User: Which surface does this nanobody cover on its target, a thiol-disulfide oxidoreductase from Actinomycetota?

Target: MRPLMIFDGDCGFCTASVNVIRRWIRPDCDIEPWQYTDLPQFNLTPEECTQAVQFVDANRRVSSGSRAVMAMLRTAPLPWPVVGAIGDLPGIAWVANRTYKWIALNREKLPGSTPACSVPAA

Starting nanobody: QVQLVESGGGLVQAGGSLRLSCAASGFTSRVWRMEWYRQAPGKEREGVALIYGGGHGTRYADSVKGRFTISRDNAKNTVYLQMNSLKPEDTAVYYCNVASFSRGAGPEQYWGQGTQVTVSA

Predicted complex (target, then binder):
Amino acid sequence: MRPLMIFDGDCGFCTASVNVIRRWIRPDCDIEPWQYTDLPQFNLTPEECTQAVQFVDANRRVSSGSRAVMAMLRTAPLPWPVVGAIGDLPGIAWVANRTYKWIALNREKLPGSTPACSVPAA
Amino acid sequence: QVQLVESGGGLVQAGGSLRLSCAASGFTSRVWRMEWYRQAPGKEREGVALIYGGGHGTRYADSVKGRFTISRDNAKNTVYLQMNSLKPEDTAVYYCNVASFSRGAGPEQYWGQGTQVTVSA
């Protein structure tokens, strides 16, 4: 299968980030909102996809959060695969994961967060 | 060329009903979410209801829950908002928003021009 990056379509920051990725990084993978994706085939839940971006590789292996970002970079033209490889090194991966989690917890406050959806979850 | 055309707005007495329509045309990408927003004079635009494509359900603002129903006609590519038990507080311009994506173009959103709903006492 083609590699697939799954993001939260209801998140304005996440959607803006996808548009930046497509324009400037140009990864060789498909990108879909989780609200469109058949999640059970990847053993994913809406909650997991809302909390962190997911990346499914050609062998159907799933990465989340900062690791998903690094995996996505590895599909892009040079120099992005080098950045992805460095980001998965021990130590660096830990820092990247902590940074990703901080951003994910504060994404409502981040620039480019034109609301993709303003109806609160019930 | 993508076009969203809202209709069905107007003046109605409190307790009455209206049905808004948003006809979407010109999409070559998949529409995965359709929403209604409203903006009353002097207030910020707020979300009213949404419906996901493919049967992932609906959501409503607390202020309209139980009174408004969102639905979608896939054959006509049209979203509806059935507004019952209208109150003067529901007076606003109602906007349709459609989210689409394609693997070539990525995620995009489109807005309609709005339709006025006025609820008199």
């Amino acid at each position: 299968m083609r590699p697939l990056m799954i993001f939260d379509g209801d998140c304005g920051f996440c959607t803006a980030s996808v548009n930046v990725i497509r324009r400037w990084i140009r990864p060789d993978c498909d990108i879909e909102p989780w609200q469109y994706t058949d999640l059970p085939q990847f053993n994913l839940t809406p909650e997991e996809c809302t909390q962190a971006v997911q990346f499914v590789d050609a062998n159907r292996r799933v990465s989340s959060g900062s690791r998903a970002v690094m995996a996505m970079l590895r599909t892009a033209p040079l120099p992005w695969p080098v950045v992805g490889a460095i980001g998965d090194l021990p130590g660096i991966a830990w820092v990247a994961n902590r940074t990703y989690k901080w951003i994910a917890l504060n994404r409502e406050k981040l620039p480019g967060s034109t609301p993709a959806c303003s109806v609160p979850a019930a | 060329q993508v076009q969203l055309v809202e209709s069905g707005g107007g003046l109605v007495q409190a307790g009455g009903s209206l049905r808004l329509s948003c006809a979407a045309s010109g999409f070559t990408s998949r529409v995965w979410r359709m929403e209604w927003y409203r903006q009353a004079p002097g207030k910020e635009r707020e979300g009213v209801a949404l419906i996901y494509g493919g049967g992932h359900g609906t959501r409503y603002a607390d202020s309209v829950k139980g009174r408004f129903t969102i639905s979608r006609d896939n054959a006509k590519n049209t979203v509806y908002l059935q507004m019952n038990s209208l109150k003067p507080e529901d007076t606003a311009v109602y906007y349709c928003n459609v989210a689409s994506f394609s693997r070539g173009a990525g995620p995009e959103q489109y807005w309609g021009q709005g339709t006025q709903v006025t609820v008199s006492a």

Reply: It covers an acidic loop at D10, a helix from T15 to R22, the stretch from E32 to Y36, and the C-terminal tail. Both chains are numbered sequentially, without an antibody scheme. Every structure and outcome here is computed, not measured.

User: How does the nanobody fare with Y52->F + A105->Q + Q109->M?

Reply: Computed binding goes down sharply, and the mutant has no reliable placement. In CDR2, phenylalanine lacks the hydroxyl for Y52's hydrogen bond to target D10. That may matter more than the CDR3 mutations, at positions that only graze the target.

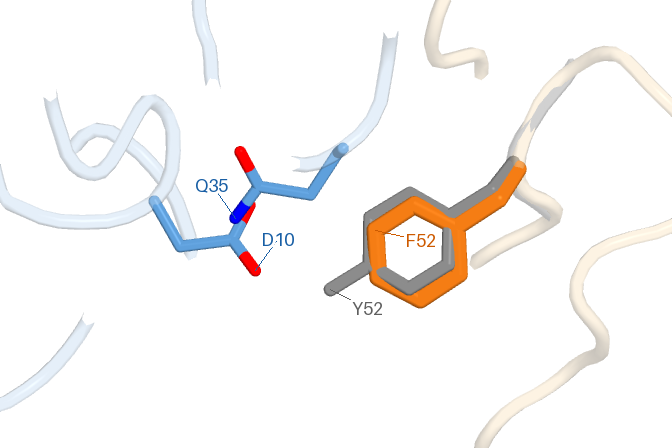
Y52->F overlaid on the parent's pose near D10 and Q35, with the old side chain gray, the new orange and target residues blue. In every panel, a dashed line is a polar contact in that particular model; some don't hold up in repeat predictions, and the text doesn't count them.

User: What about F101->Y + G106->P + Q109->E?

Reply: A large predicted loss, with no trustworthy pose. CDR3's F101 rests against target E32, P33 and Y36 in the parent sequence. An added hydroxyl, a stiffer loop or the new charge could each be responsible.

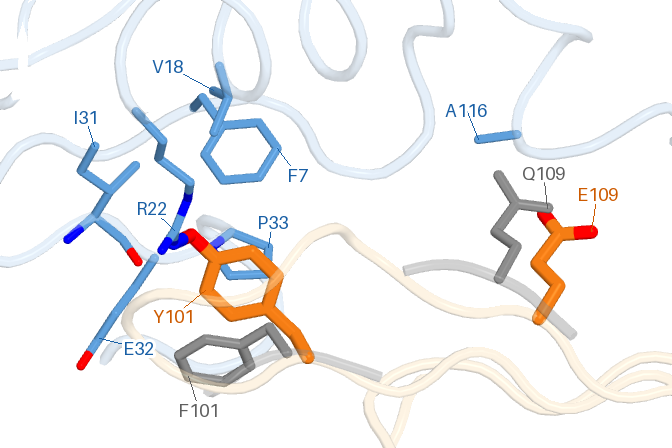
F101->Y and Q109->E with target E32, P33 and A116.

User: And Y52->D + G104->S?

Reply: This is predicted to impair binding severely, leaving the pose uncertain. Aspartate would put a negative charge beside target D10, while serine may constrain the CDR3 backbone where G104 hydrogen-bonds to target R22.

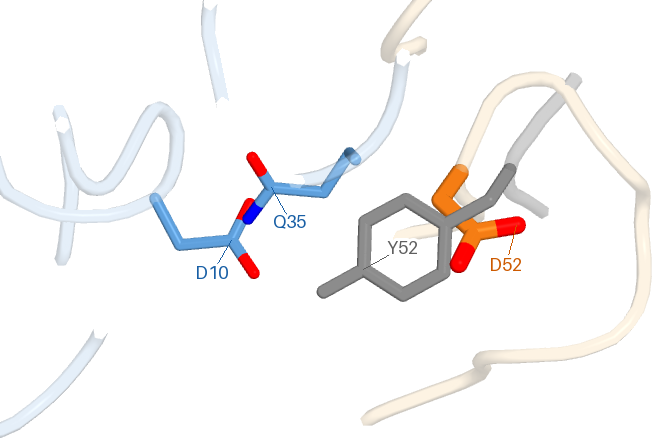
Y52->D beside target D10 and Q35.

User: What does L50->R + P107->H do?

Reply: Computed binding goes up greatly, making this the parent sequence. In CDR2, R50 gives up leucine's contact with target C117 but keeps V119 and hydrogen-bonds to the P120 backbone. In CDR3, H107 retains proline's contacts with target F7 and V18, adding hydrogen bonds to N19 and the I31 backbone. Both can donate bonds their predecessors cannot, so either may contribute.

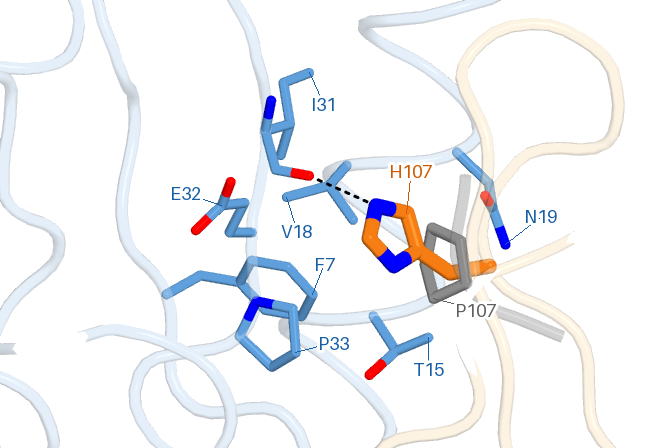
P107->H among target F7, V18, N19 and I31.

User: Next, G47->L + G106->R?

Reply: It underperforms badly in silico. Framework position 47 loses its backbone hydrogen bond to target S118, and although R106 meets target N19, the pose shifts. The binder's R50 leaves the tail for a salt bridge with D10, suggesting that leucine's bulk displaces the tail.

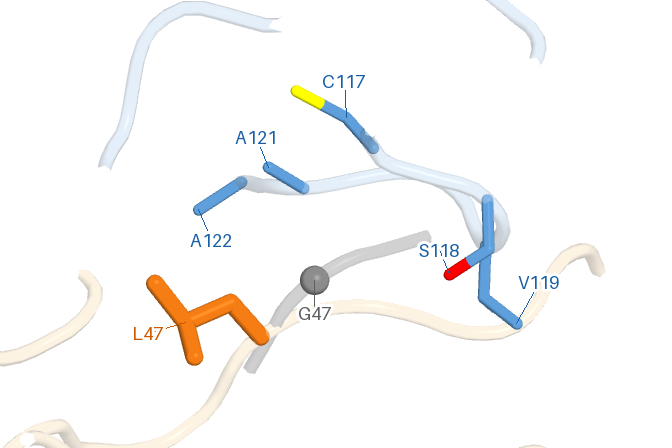
G47->L near target C117, S118 and V119.

User: How about Y52->V + G53->W?

Reply: The pair is expected to reduce affinity greatly, and no dependable complex emerges. Valine cannot reproduce Y52's hydrogen bonds to target D10 and, in this parent, the A122 backbone. Tryptophan might also crowd CDR2 where glycine makes no lasting contact.

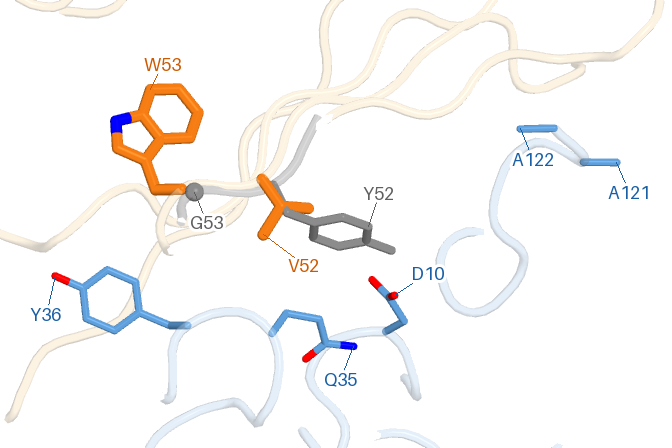
Y52->V and G53->W near target D10, Q35 and Y36.

User: And G47->S + Y52->R?

Reply: Another large predicted loss, without a credible pose. Arginine could in principle pair with target D10, but lacks the ring that lies against Q35. Serine may separately disturb the framework's bond to target S118.

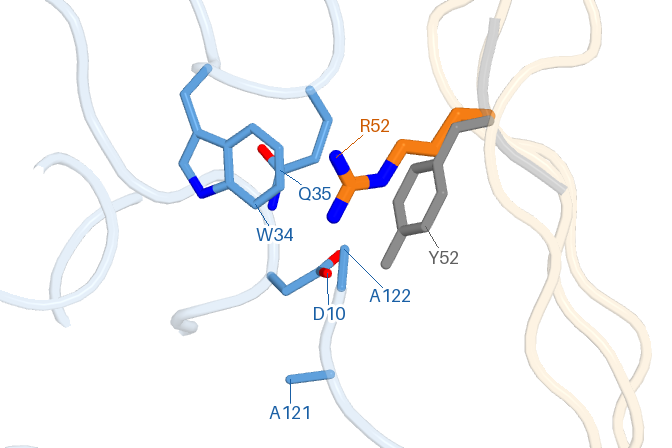
Y52->R overlaid on the parent's pose near target D10, Q35 and A122.

User: What happens with R30->K + F101->T + A105->G?

Reply: Computed binding goes down. In CDR1, K30 keeps contact with target Y36 but loses arginine's salt bridge to E32. T101 merely brushes target I31 and P33, probably too small to replace the ring. G105 stays peripheral, and neighboring G104 loses its bond to target R22.

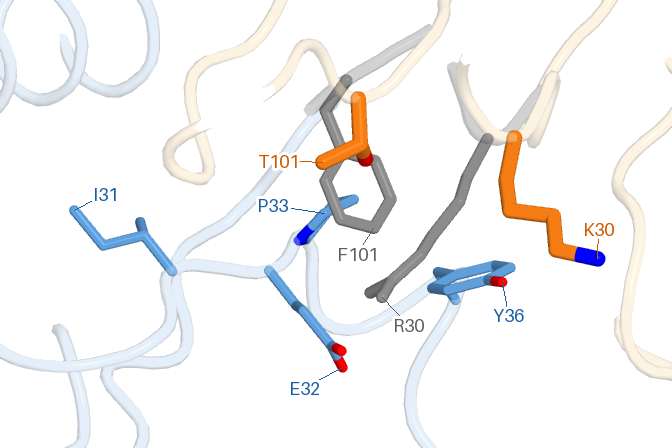
F101->T and R30->K with target E32, P33 and Y36.

User: What about R50->A + H107->G?

Reply: This is predicted to impair binding heavily, with no convincing placement. It removes the side chains that bond to the target's P120 and I31 backbones, plausibly loosening both sides of the interface.

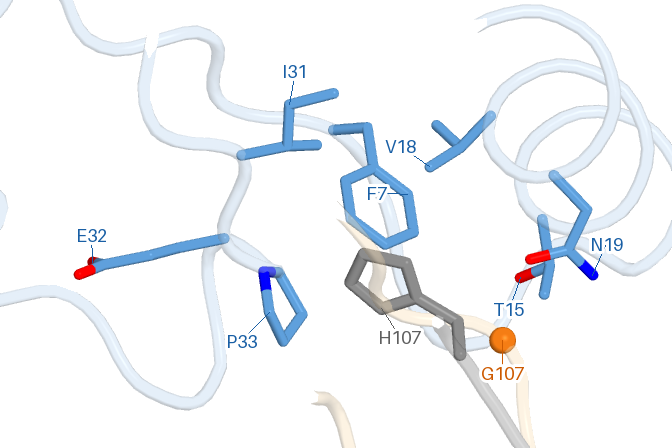
H107->G near target F7, V18, N19 and I31.

User: And Y52->V + G106->S?

Reply: It falls far short of the parent in silico, and its pose is unresolved. G106 only skims target N19 and R22. Valine has now lost with different partners, pointing toward the missing tyrosine and its bond to D10.

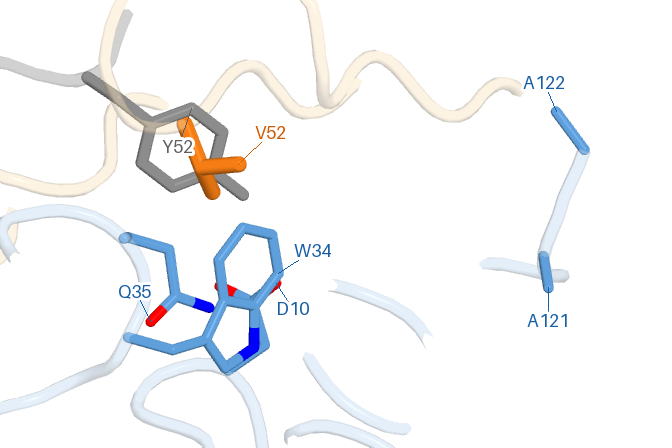
Y52->V near target D10, Q35 and A122.

User: How does R30->K + R103->Y + G104->R fare?

Reply: A predicted gain, and it becomes the parent sequence. CDR3's R103 forms a salt bridge with target D30 but sits near the like-charged R2. Y103 instead lies against target R22, R26, P27 and I31, hydrogen-bonding to R22 and the P27 backbone. K30 keeps the E32 salt bridge here, and R104 keeps the backbone bond to R22. Tyrosine's broader fit with less repulsion is a plausible cause, though not isolated.

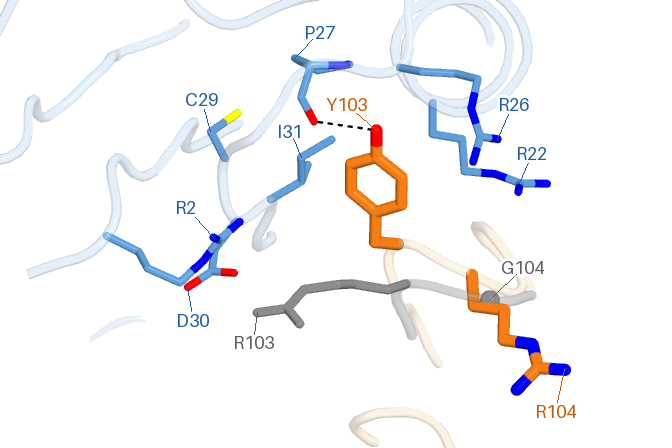
R103->Y and G104->R among target R2, R22, P27 and D30.

User: Then Y52->I + F101->W?

Reply: Computed binding drops steeply. I52 still touches target Q35 but loses D10. W101 keeps the contacts F101 has in this parent, with target F7, V18, I31 and P33, and adds a bond to the I31 backbone. That apparently cannot offset the losses, which include K30's salt bridge.

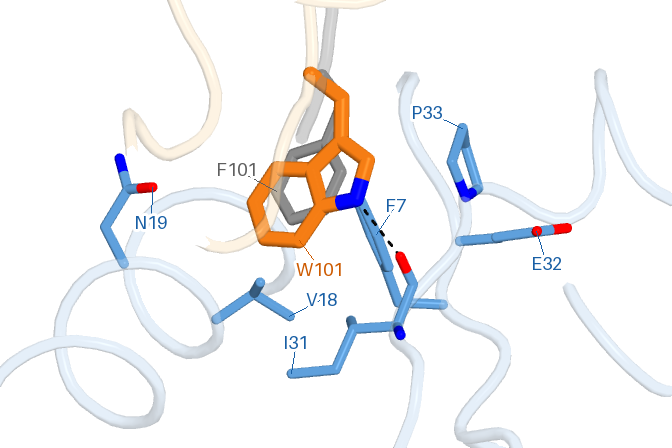
F101->W among target F7, V18, I31 and P33.

User: What about F101->Y + Y103->R?

Reply: It is expected to reduce affinity substantially. Y101 leaves the hydrophobic patch around target F7 and V18 for E32, perhaps because its hydroxyl is hard to bury. R103 keeps the backbone bond to target R22 but loses tyrosine's packing.

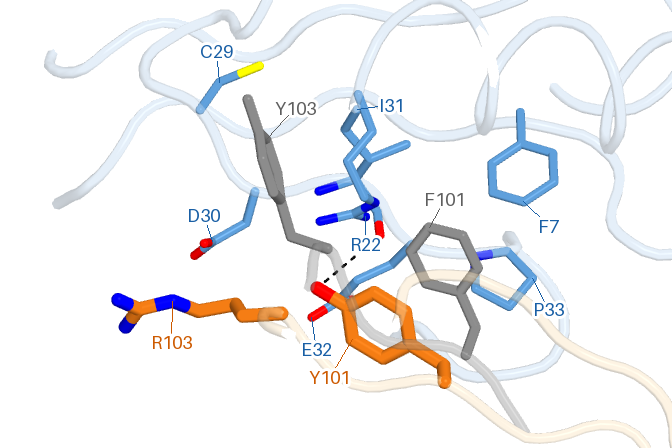
F101->Y and Y103->R near target F7, R22, I31 and E32.

User: And A49->L + F101->L + Y103->N?

Reply: A large predicted loss, with the placement in doubt. CDR3 gives up aromatic rings that both touch target I31. Framework A49 hardly reaches target A122, so leucine there might instead strain the nanobody's fold.

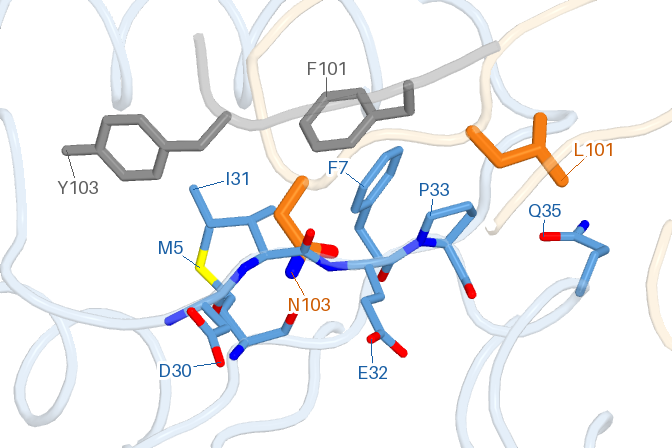
Y103->N and F101->L overlaid on the parent's pose near target F7, I31 and P33.

User: What does A49->F + Y103->F do?

Reply: This mutant underperforms severely in silico, again without a reliable pose. F103 keeps the ring but lacks the hydroxyl for bonding to target P27. Added bulk at 49 could equally explain the result.

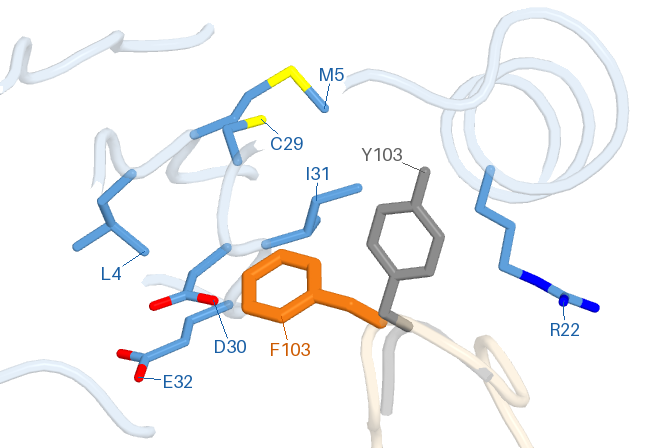
Y103->F overlaid on the parent's pose near target R22, D30 and I31.

User: How about G53->T + G106->P?

Reply: It is predicted to improve binding and is carried forward. T53 only brushes target Y36, whereas P106 nestles against target V18, N19, R22 and I31, where glycine offers little. Proline may both fill space and stiffen CDR3. The binder's F101 returns to E32 and Y36, while K30 loses its salt bridge. G106->P also appears in an earlier losing mutant, so context seems to matter.

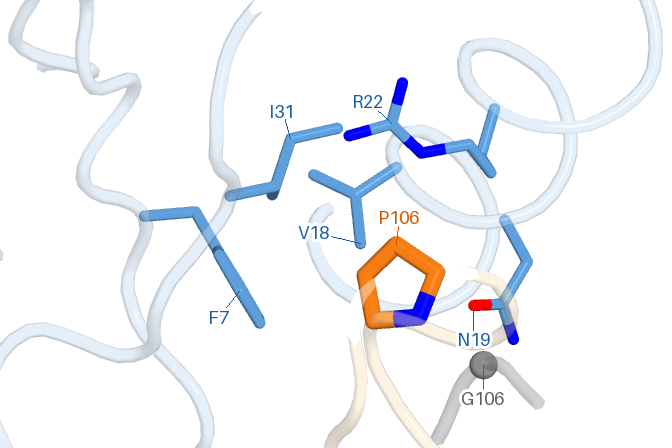
G106->P against target V18, N19, R22 and I31.

User: Which design is best overall, and what does this target want?

Reply: That last mutant is best, with a confidently modelled interface and a large predicted gain over the start. It carries R30->K + L50->R + G53->T + R103->Y + G104->R + G106->P + P107->H.

Final nanobody: QVQLVESGGGLVQAGGSLRLSCAASGFTSKVWRMEWYRQAPGKEREGVARIYTGGHGTRYADSVKGRFTISRDNAKNTVYLQMNSLKPEDTAVYYCNVASFSYRAPHEQYWGQGTQVTVSA

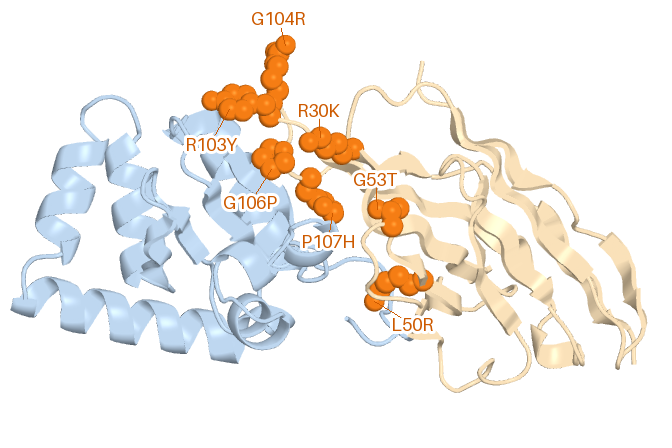
The final complex, with the target pale blue, the binder pale orange and side chains that differ from the start as orange spheres.

The predictions favor hydrogen-bond donors around target D10, supplied by the binder's R33 and Y52, and aromatic rings against P33 and Y36, supplied by W32 and F101. Along the target's T15 to R22 helix they favor tyrosine at 103, a compact proline at 106 and histidine at 107. For the tail, they favor a long donor, R50, reaching the P120 backbone.

They disfavor replacing Y52, F101 or Y103, stripping the side chains from 50 and 107, and enlarging framework positions 47 and 49. Every mutant combines mutations, so these preferences are inferred from patterns, with no single substitution tested alone.